Scientist: The target is the bacterial methylated-DNA--protein-cysteine methyltransferase: MTEASYPDISKANDSPLGLILMSSDGENLSGLRFYDDKVSTTGLLSSTSSTKKIQEKTLNVFRETIRWLDIYFSGKEPNFSPPLTIRGTSFQKAVWKATATIPFGQTATYSEIAAIIAKQRGLTAMSSQAVGNALARNPIALIIPCHRVIAKNGSLSGYAGGLNRKKFLLSLEKNR

The starting minibinder is: GFFIIAFYVPSLDPKFDPEKVLSQIVRFLRELEKENPGIKVDDSVIENARKQVEELAKKKKWGAINVTLPQN

In silico complex, binder last:
Amino acid sequence: MTEASYPDISKANDSPLGLILMSSDGENLSGLRFYDDKVSTTGLLSSTSSTKKIQEKTLNVFRETIRWLDIYFSGKEPNFSPPLTIRGTSFQKAVWKATATIPFGQTATYSEIAAIIAKQRGLTAMSSQAVGNALARNPIALIIPCHRVIAKNGSLSGYAGGLNRKKFLLSLEKNR
Amino acid sequence: GFFIIAFYVPSLDPKFDPEKVLSQIVRFLRELEKENPGIKVDDSVIENARKQVEELAKKKKWGAINVTLPQN
Repeated sequence: MTEASYPDISKANDSPLGLILMSSDGENLSGLRFYDDKVSTTGLLSSTSSTKKIQEKTLNVFRETIRWLDIYFSGKEPNFSPPLTIRGTSFQKAVWKATATIPFGQTATYSEIAAIIAKQRGLTAMSSQAVGNALARNPIALIIPCHRVIAKNGSLSGYAGGLNRKKFLLSLEKNR
Repeated sequence: GFFIIAFYVPSLDPKFDPEKVLSQIVRFLRELEKENPGIKVDDSVIENARKQVEELAKKKKWGAINVTLPQN
């Protein structure tokens, strides 16, 4: 068996990943995030109606998301996206949209993202800290690749899922 | 009514710890129940999750556990 394109699965007990939660608003994927003891459950199940059609849509979206994750963790960039519902402020959505343009295996700096937003809004500058704050509230981990945003000096700085997970994800993407 | 959530589990070869995974899932579900009064996490929800964890451990591959939560 040739598994050169997969990360080293045999080290999972030492892996920082842990569980990944996914949730749906009944139409689309609305949450994808790493589990830890401090993950808030508030709002995860908002507006869920239990009709058979909503149940079927939720299961279909989860199935597509699982397929996306299987491809991603094999070390490859998925060429599709499950349908997403992204909630946030206008600024947060702009940050997440700019972040989504960072190619698999590449990184951008907080200041580069800030510059994109500033240009879009006709401003001369935008706070890199404000960008960081928006990235920390990313509702759809991995698919919105906030882990690809790093400090100018190469420091990982922060990540909502923790720096160990950020290191792992960046390493996974580089080895492909 | 009910809610469906899922946990994607990086299920791995013999170092995968099903008991630790299940305890993490149960702890999260209990917190969810506490924060969302319309949710009920009874023994059948937990036992269903247990069976799915055991199946992933047998298959030794990446997978997901779907949890259906009855609504009061």

Colleague: All structures and mutation effects here are computed predictions, not measurements.

Scientist: The first candidate changes binder alanine 6 to leucine and glutamate 35 to tyrosine. What do the original residues touch?

Colleague: Ala6, on the first strand, rests against target Met22 and Phe62, while Glu35, on the first helix, hydrogen-bonds to target Thr41. The candidate underperforms in silico. Leu6 also reaches target Ile66, but Tyr35 finds no stable partner. Losing the polar anchor may cost more than the added packing returns.

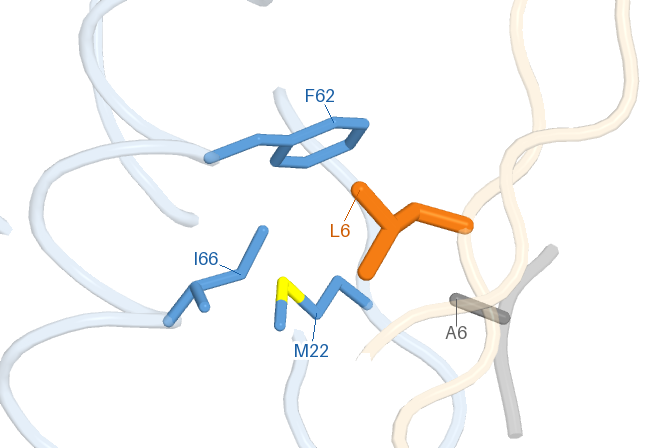
Binder alanine 6 to leucine beside target Met22, Phe62 and Ile66, with the old side chain gray, the new one orange and target residues blue. Each close-up shows one of several predicted models, with close polar atoms joined by dashes; a bond that most other predictions lack is treated as absent in the text.

Scientist: What about isoleucine 5 to proline with glutamate 35 to aspartate?

Colleague: Ile5 only brushes the target, around Leu21 and Met22; Glu35 bonds to both the side chain and backbone of target Thr41. This is a poorer predicted binder. The shorter Asp35 loses the backbone bond, and binder Phe2 and Ile4 lose some packing. Proline, lacking an amide hydrogen, may disturb the strand.

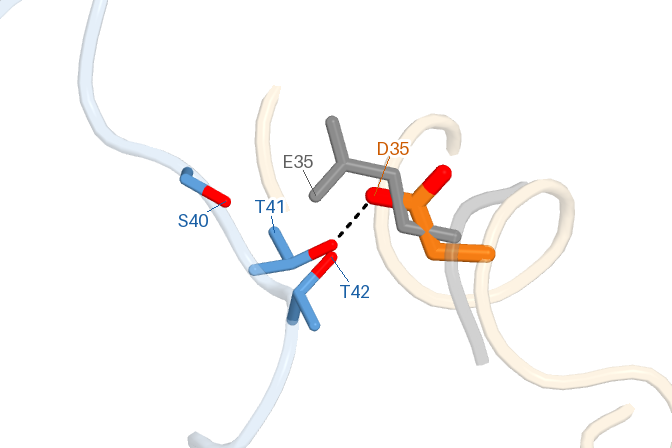
Binder glutamate 35 to aspartate near target Ser40, Thr41 and Thr42.

Scientist: And alanine 6 to phenylalanine with alanine 64 to serine?

Colleague: Ala6 pairs backbone to backbone with target Met22, and Ala64, on the second strand, lies against target Ile66. The pair is predicted to be damaging. Ser64 keeps its contact and Phe6 spreads onto target Leu59 and Ile66, but the backbone bond disappears. The ring may push the strands apart.

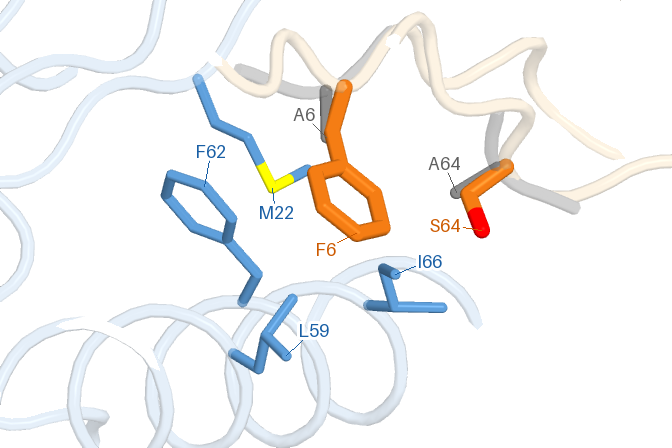
Binder alanine 6 to phenylalanine and alanine 64 to serine, with target Met22, Leu59, Phe62 and Ile66.

Scientist: Suppose we change lysine 15 to histidine and glutamate 31 to asparagine.

Colleague: Lys15, in a loop, leans on target Asn13, and the helical Glu31 grazes target Thr41. The mutations are predicted to be tolerated, with no clear gain, so the template stays. His15 makes only glancing contacts and Asn31 nothing lasting, suggesting that neither original side chain is essential.

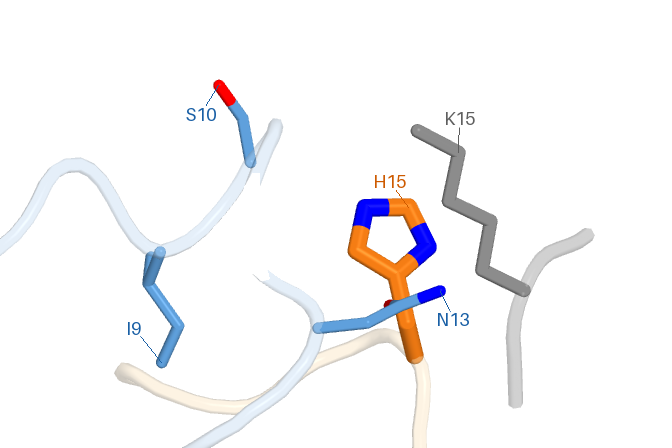
Binder lysine 15 to histidine near target Ile9, Ser10 and Asn13, with the old binder overlaid on the new pose.

Scientist: How do proline 10 to phenylalanine and leucine 12 to valine fare?

Colleague: In the loop after the first strand, Pro10 sits against target Gly18 and Leu12 skims target Ile9. The candidate underperforms in silico, although Phe10 meets target Leu17 and Phe73, and Val12 meets target Tyr6. Those contacts don't explain the loss; perhaps the loop needs proline's rigidity.

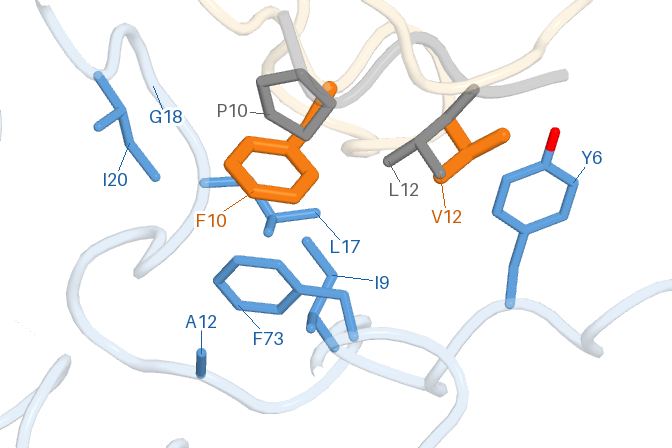
Binder proline 10 to phenylalanine and leucine 12 to valine, with target residues including Tyr6, Leu17, Gly18 and Phe73.

Scientist: What happens with phenylalanine 7 to tyrosine and lysine 15 to arginine?

Colleague: Phe7, on the first strand, covers target Leu19 and Leu21, while Lys15 touches target Asn13. The result is a far poorer predicted binder. Tyr7 keeps both leucines, Arg15 shifts to target Asp14, and binder Phe2 leaves target Gln55. Burying a hydroxyl among leucines could be costly, though neither mutation is tested alone.

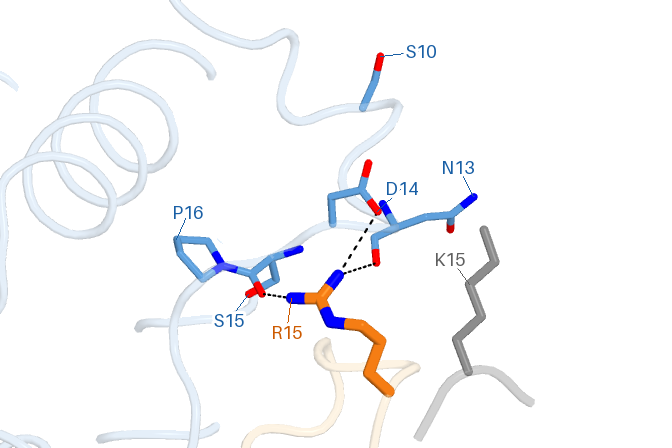
Binder lysine 15 to arginine near target Asn13, Asp14 and Ser15.

Scientist: Take phenylalanine 2 to leucine with phenylalanine 3 to leucine.

Colleague: At the start of the first strand, Phe2 contacts target Gln55, and Phe3 contacts target Leu45 and Thr48. This candidate outperforms in silico and becomes the template. The leucines hold on to Gln55 and Leu45, giving up Thr48, and binder Asn36 now meets Leu45 too. Smaller, still hydrophobic side chains may fit this edge more easily.

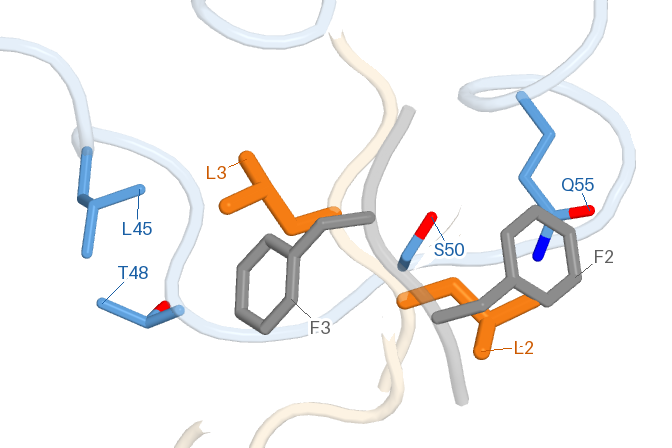
Binder phenylalanines 2 and 3 to leucine, with target Leu45, Thr48, Ser50 and Gln55.

Scientist: From that template, what of glutamate 31 to tryptophan and leucine 32 to serine?

Colleague: Glu31 hardly meets target Thr41, whereas Leu32 nestles against target Thr41 and Leu45. Predicted binding is poorer. Both replacements make only faint contact, and binder Asn36 slips off Leu45. Serine is probably too small and polar for this patch, and tryptophan doesn't compensate.

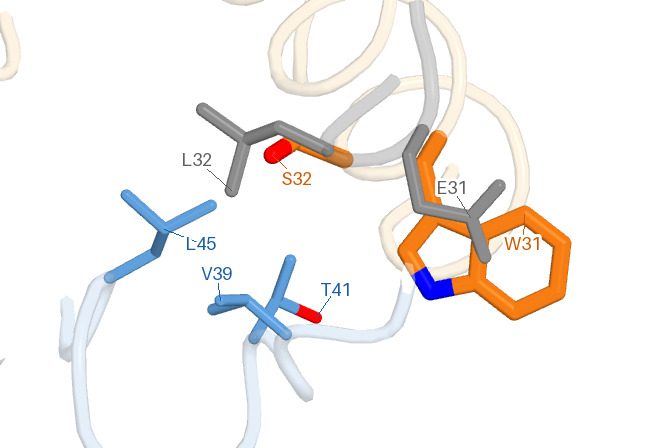
Binder glutamate 31 to tryptophan and leucine 32 to serine, with target Val39, Thr41 and Leu45.

Scientist: And leucine 3 to methionine with proline 10 to lysine?

Colleague: Leu3 touches target Leu45, and in this template Pro10 lies against target Leu17, Ile20 and Phe73. These mutations are predicted to be damaging. Met3 adds target Leu44, but Lys10 abandons the hydrophobic cluster and merely grazes target Ser15. A flexible, charged residue seems a poor substitute for the compact ring.

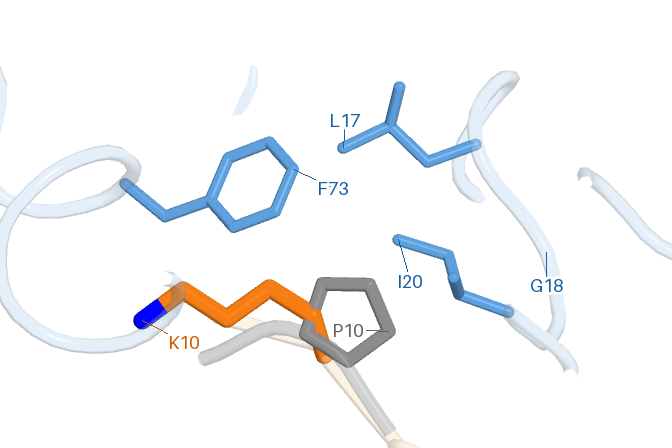
Binder proline 10 to lysine, with target Leu17, Gly18, Ile20 and Phe73.

Scientist: What about leucine 2 to arginine and leucine 32 to glutamine?

Colleague: Leu2 rests on target Gln55, and Leu32 on target Thr41 and Leu45. The candidate underperforms in silico. Arg2 trades its packing for a backbone bond to target Ser49, while Gln32 retains only Leu45. As with serine, a polar residue at 32 may cover this surface less well.

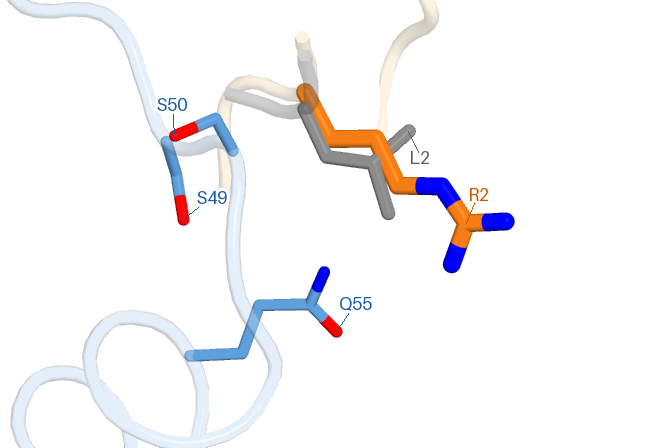
Binder leucine 2 to arginine near target Ser49, Ser50 and Gln55.

Scientist: Consider proline 14 to valine with alanine 64 to serine.

Colleague: Pro14, in the loop, brushes target Ser15, and Ala64 touches target Ile66. Together they give a poorer predicted binder. Val14 has no steady partner, Ser64 stays on Ile66, and binder Ile39 loses target Leu45. A looser loop or a hydroxyl beside isoleucine could be responsible.

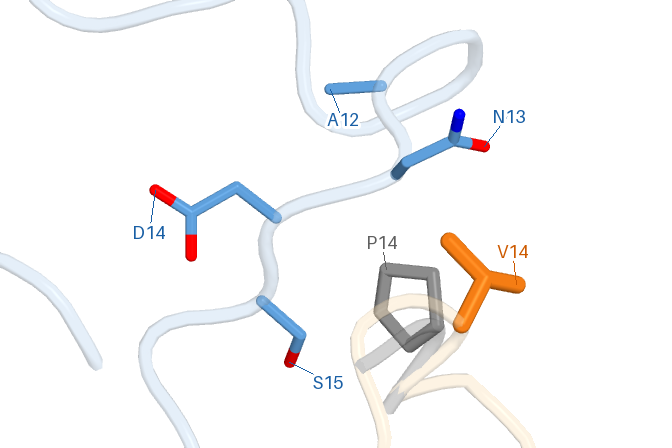
Binder proline 14 to valine near target Ala12, Asn13, Asp14 and Ser15.

Scientist: And proline 14 to serine with alanine 64 to glutamine?

Colleague: The original contacts are the same, target Ser15 and Ile66. This pair is also predicted to be damaging. Ser14 makes no lasting contact and Gln64 remains against Ile66. At target Tyr35, binder Gln24 gains a hydrogen bond while binder Phe28 loses its packing. Again, either the lost proline or the added polarity may matter.

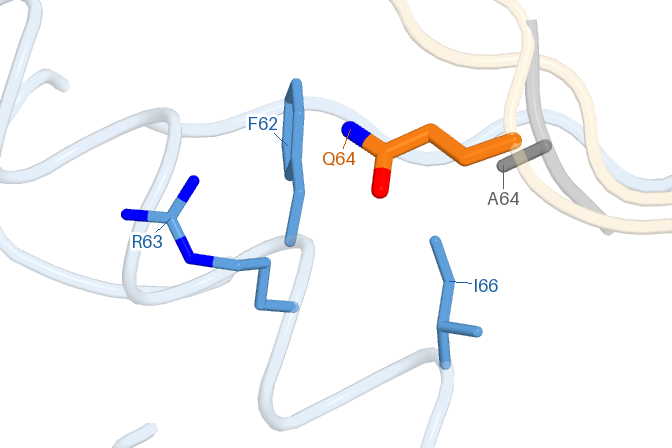
Binder alanine 64 to glutamine beside target Phe62, Arg63 and Ile66.

Scientist: How about phenylalanine 16 to lysine and glutamine 71 to leucine?

Colleague: Phe16, in the loop, has no stable target contact, and Gln71, on the second strand, just reaches target Leu45. We get a better predicted binder, and both mutations carry forward. Leu71 settles onto target Leu45 and Thr48, while Lys16 comes lightly against target Asp14 and Gly18. Added hydrophobic cover and a positive charge near an acid could each help.

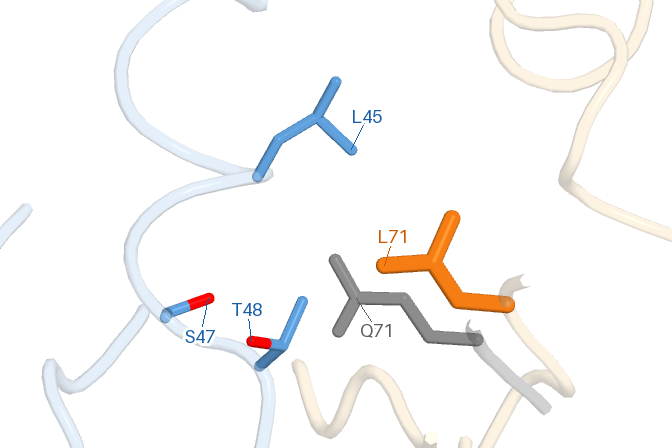
Binder glutamine 71 to leucine, with target Leu45, Ser47 and Thr48.

Scientist: What does alanine 6 to leucine do alongside isoleucine 25 to valine?

Colleague: Ala6 sits on target Met22 and Phe62, and the helical Ile25 on target Leu19. This candidate underperforms badly in silico. Leu6 again reaches target Ile66, binder Ile4 shifts from target Thr58 toward Leu59 and Phe62, and Val25 nearly loses Leu19. Crowding under the strand and thinner helix packing are both plausible causes.

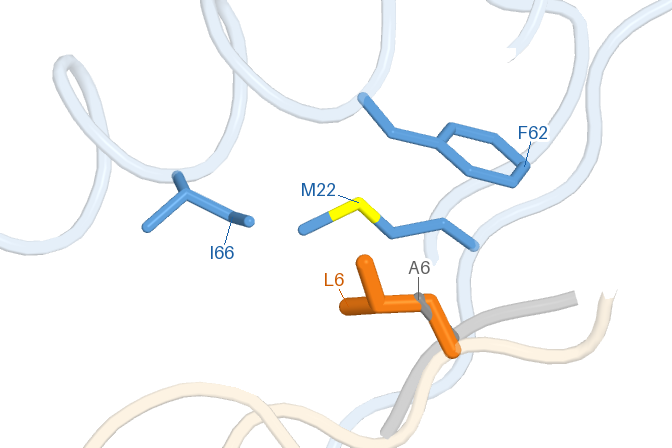
Binder alanine 6 to leucine, with target Met22, Phe62 and Ile66.

Scientist: And arginine 30 to lysine with glutamate 31 to lysine?

Colleague: Neither helix residue holds a steady target contact in this template. The pair is predicted to be advantageous and joins the template. Lys30 stays free, but Lys31 hydrogen-bonds to the backbone of target Asp37 and Val39 and lies along Thr41, which also gains a bond from binder Glu35. Lysine's reach and amino group likely suit this loop's carbonyls, though its effect isn't isolated.

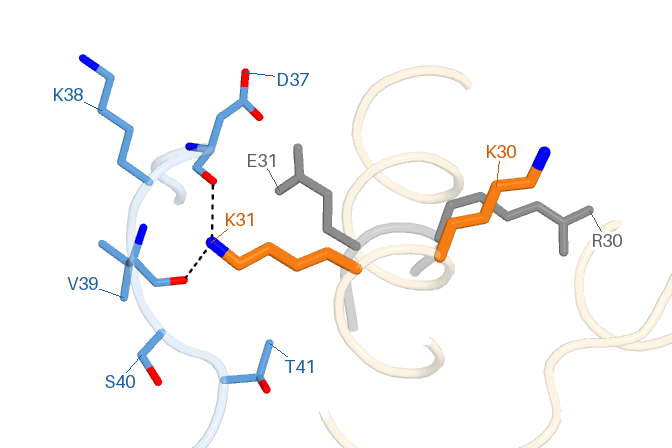
Binder arginine 30 and glutamate 31 to lysine, with the target loop from Asp37 to Thr41.

Scientist: What about alanine 6 to lysine and asparagine 66 to glutamine?

Colleague: Ala6 contacts target Met22 and Phe62, while Asn66, on the second strand, skims target Leu59 and Phe62. The prediction is severely damaging. Lys6 keeps the backbone bond and extends to target Ile66, Gln66 only grazes Leu59, and binder Val9 loses target Leu19. Bulk and charge in this hydrophobic site probably both hurt.

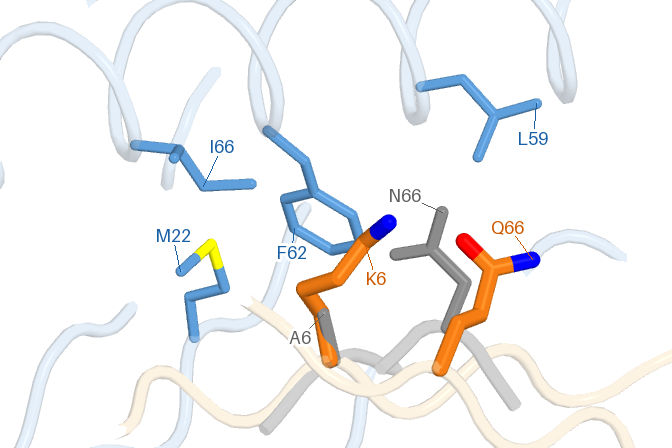
Binder alanine 6 to lysine and asparagine 66 to glutamine, with target Met22, Leu59, Phe62 and Ile66.

Scientist: Which design is best overall?

Colleague: The template carrying Leu2, Leu3, Lys16, Lys30, Lys31 and Leu71. It is a far better predicted binder than the start, with a confidently modelled interface: GLLIIAFYVPSLDPKKDPEKVLSQIVRFLKKLEKENPGIKVDDSVIENARKQVEELAKKKKWGAINVTLPLN

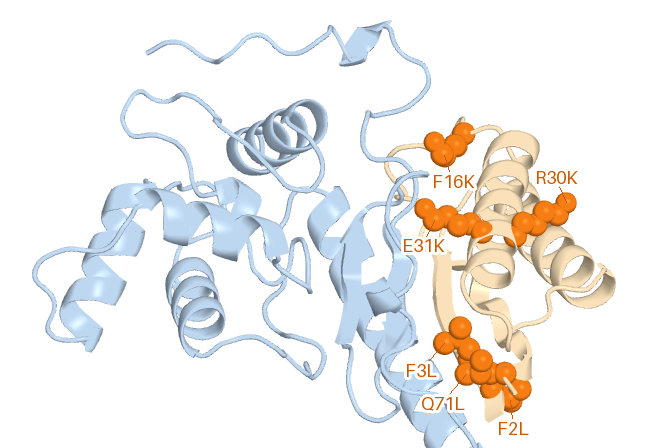
The final complex, with the target pale blue, the binder pale orange and the side chains that differ from the start as orange spheres.

Scientist: So what does this target want from a binder?

Colleague: The predictions favor a strand that pairs with target Ile20 and Met22 through the backbones of binder Tyr8 and Ala6. Position 6 seems to need a small side chain, and Phe7 a nonpolar ring against target Leu21. Tyr8, never varied, covers target Ile66, Leu69 and Phe73 and hydrogen-bonds to Asp70. Binder leucines at 2, 3 and 71 suit the surface around target Leu45, Thr48 and Gln55.

On the helix, they favor hydrophobic Ile25, Phe28 and Leu32, with Lys31 and Glu35 bonding to the target loop from Asp37 to Thr41. Positive charges meet the target's acids: binder Lys16 and Lys20 pair with Asp14, and Arg27 with Asp37.

They argue against bulk at binder position 6, polar replacements at 7, 32 or 64, proline at 5, and replacing Glu35 or the prolines at 10 and 14. Because the mutations come in pairs, each single-position preference remains an inference.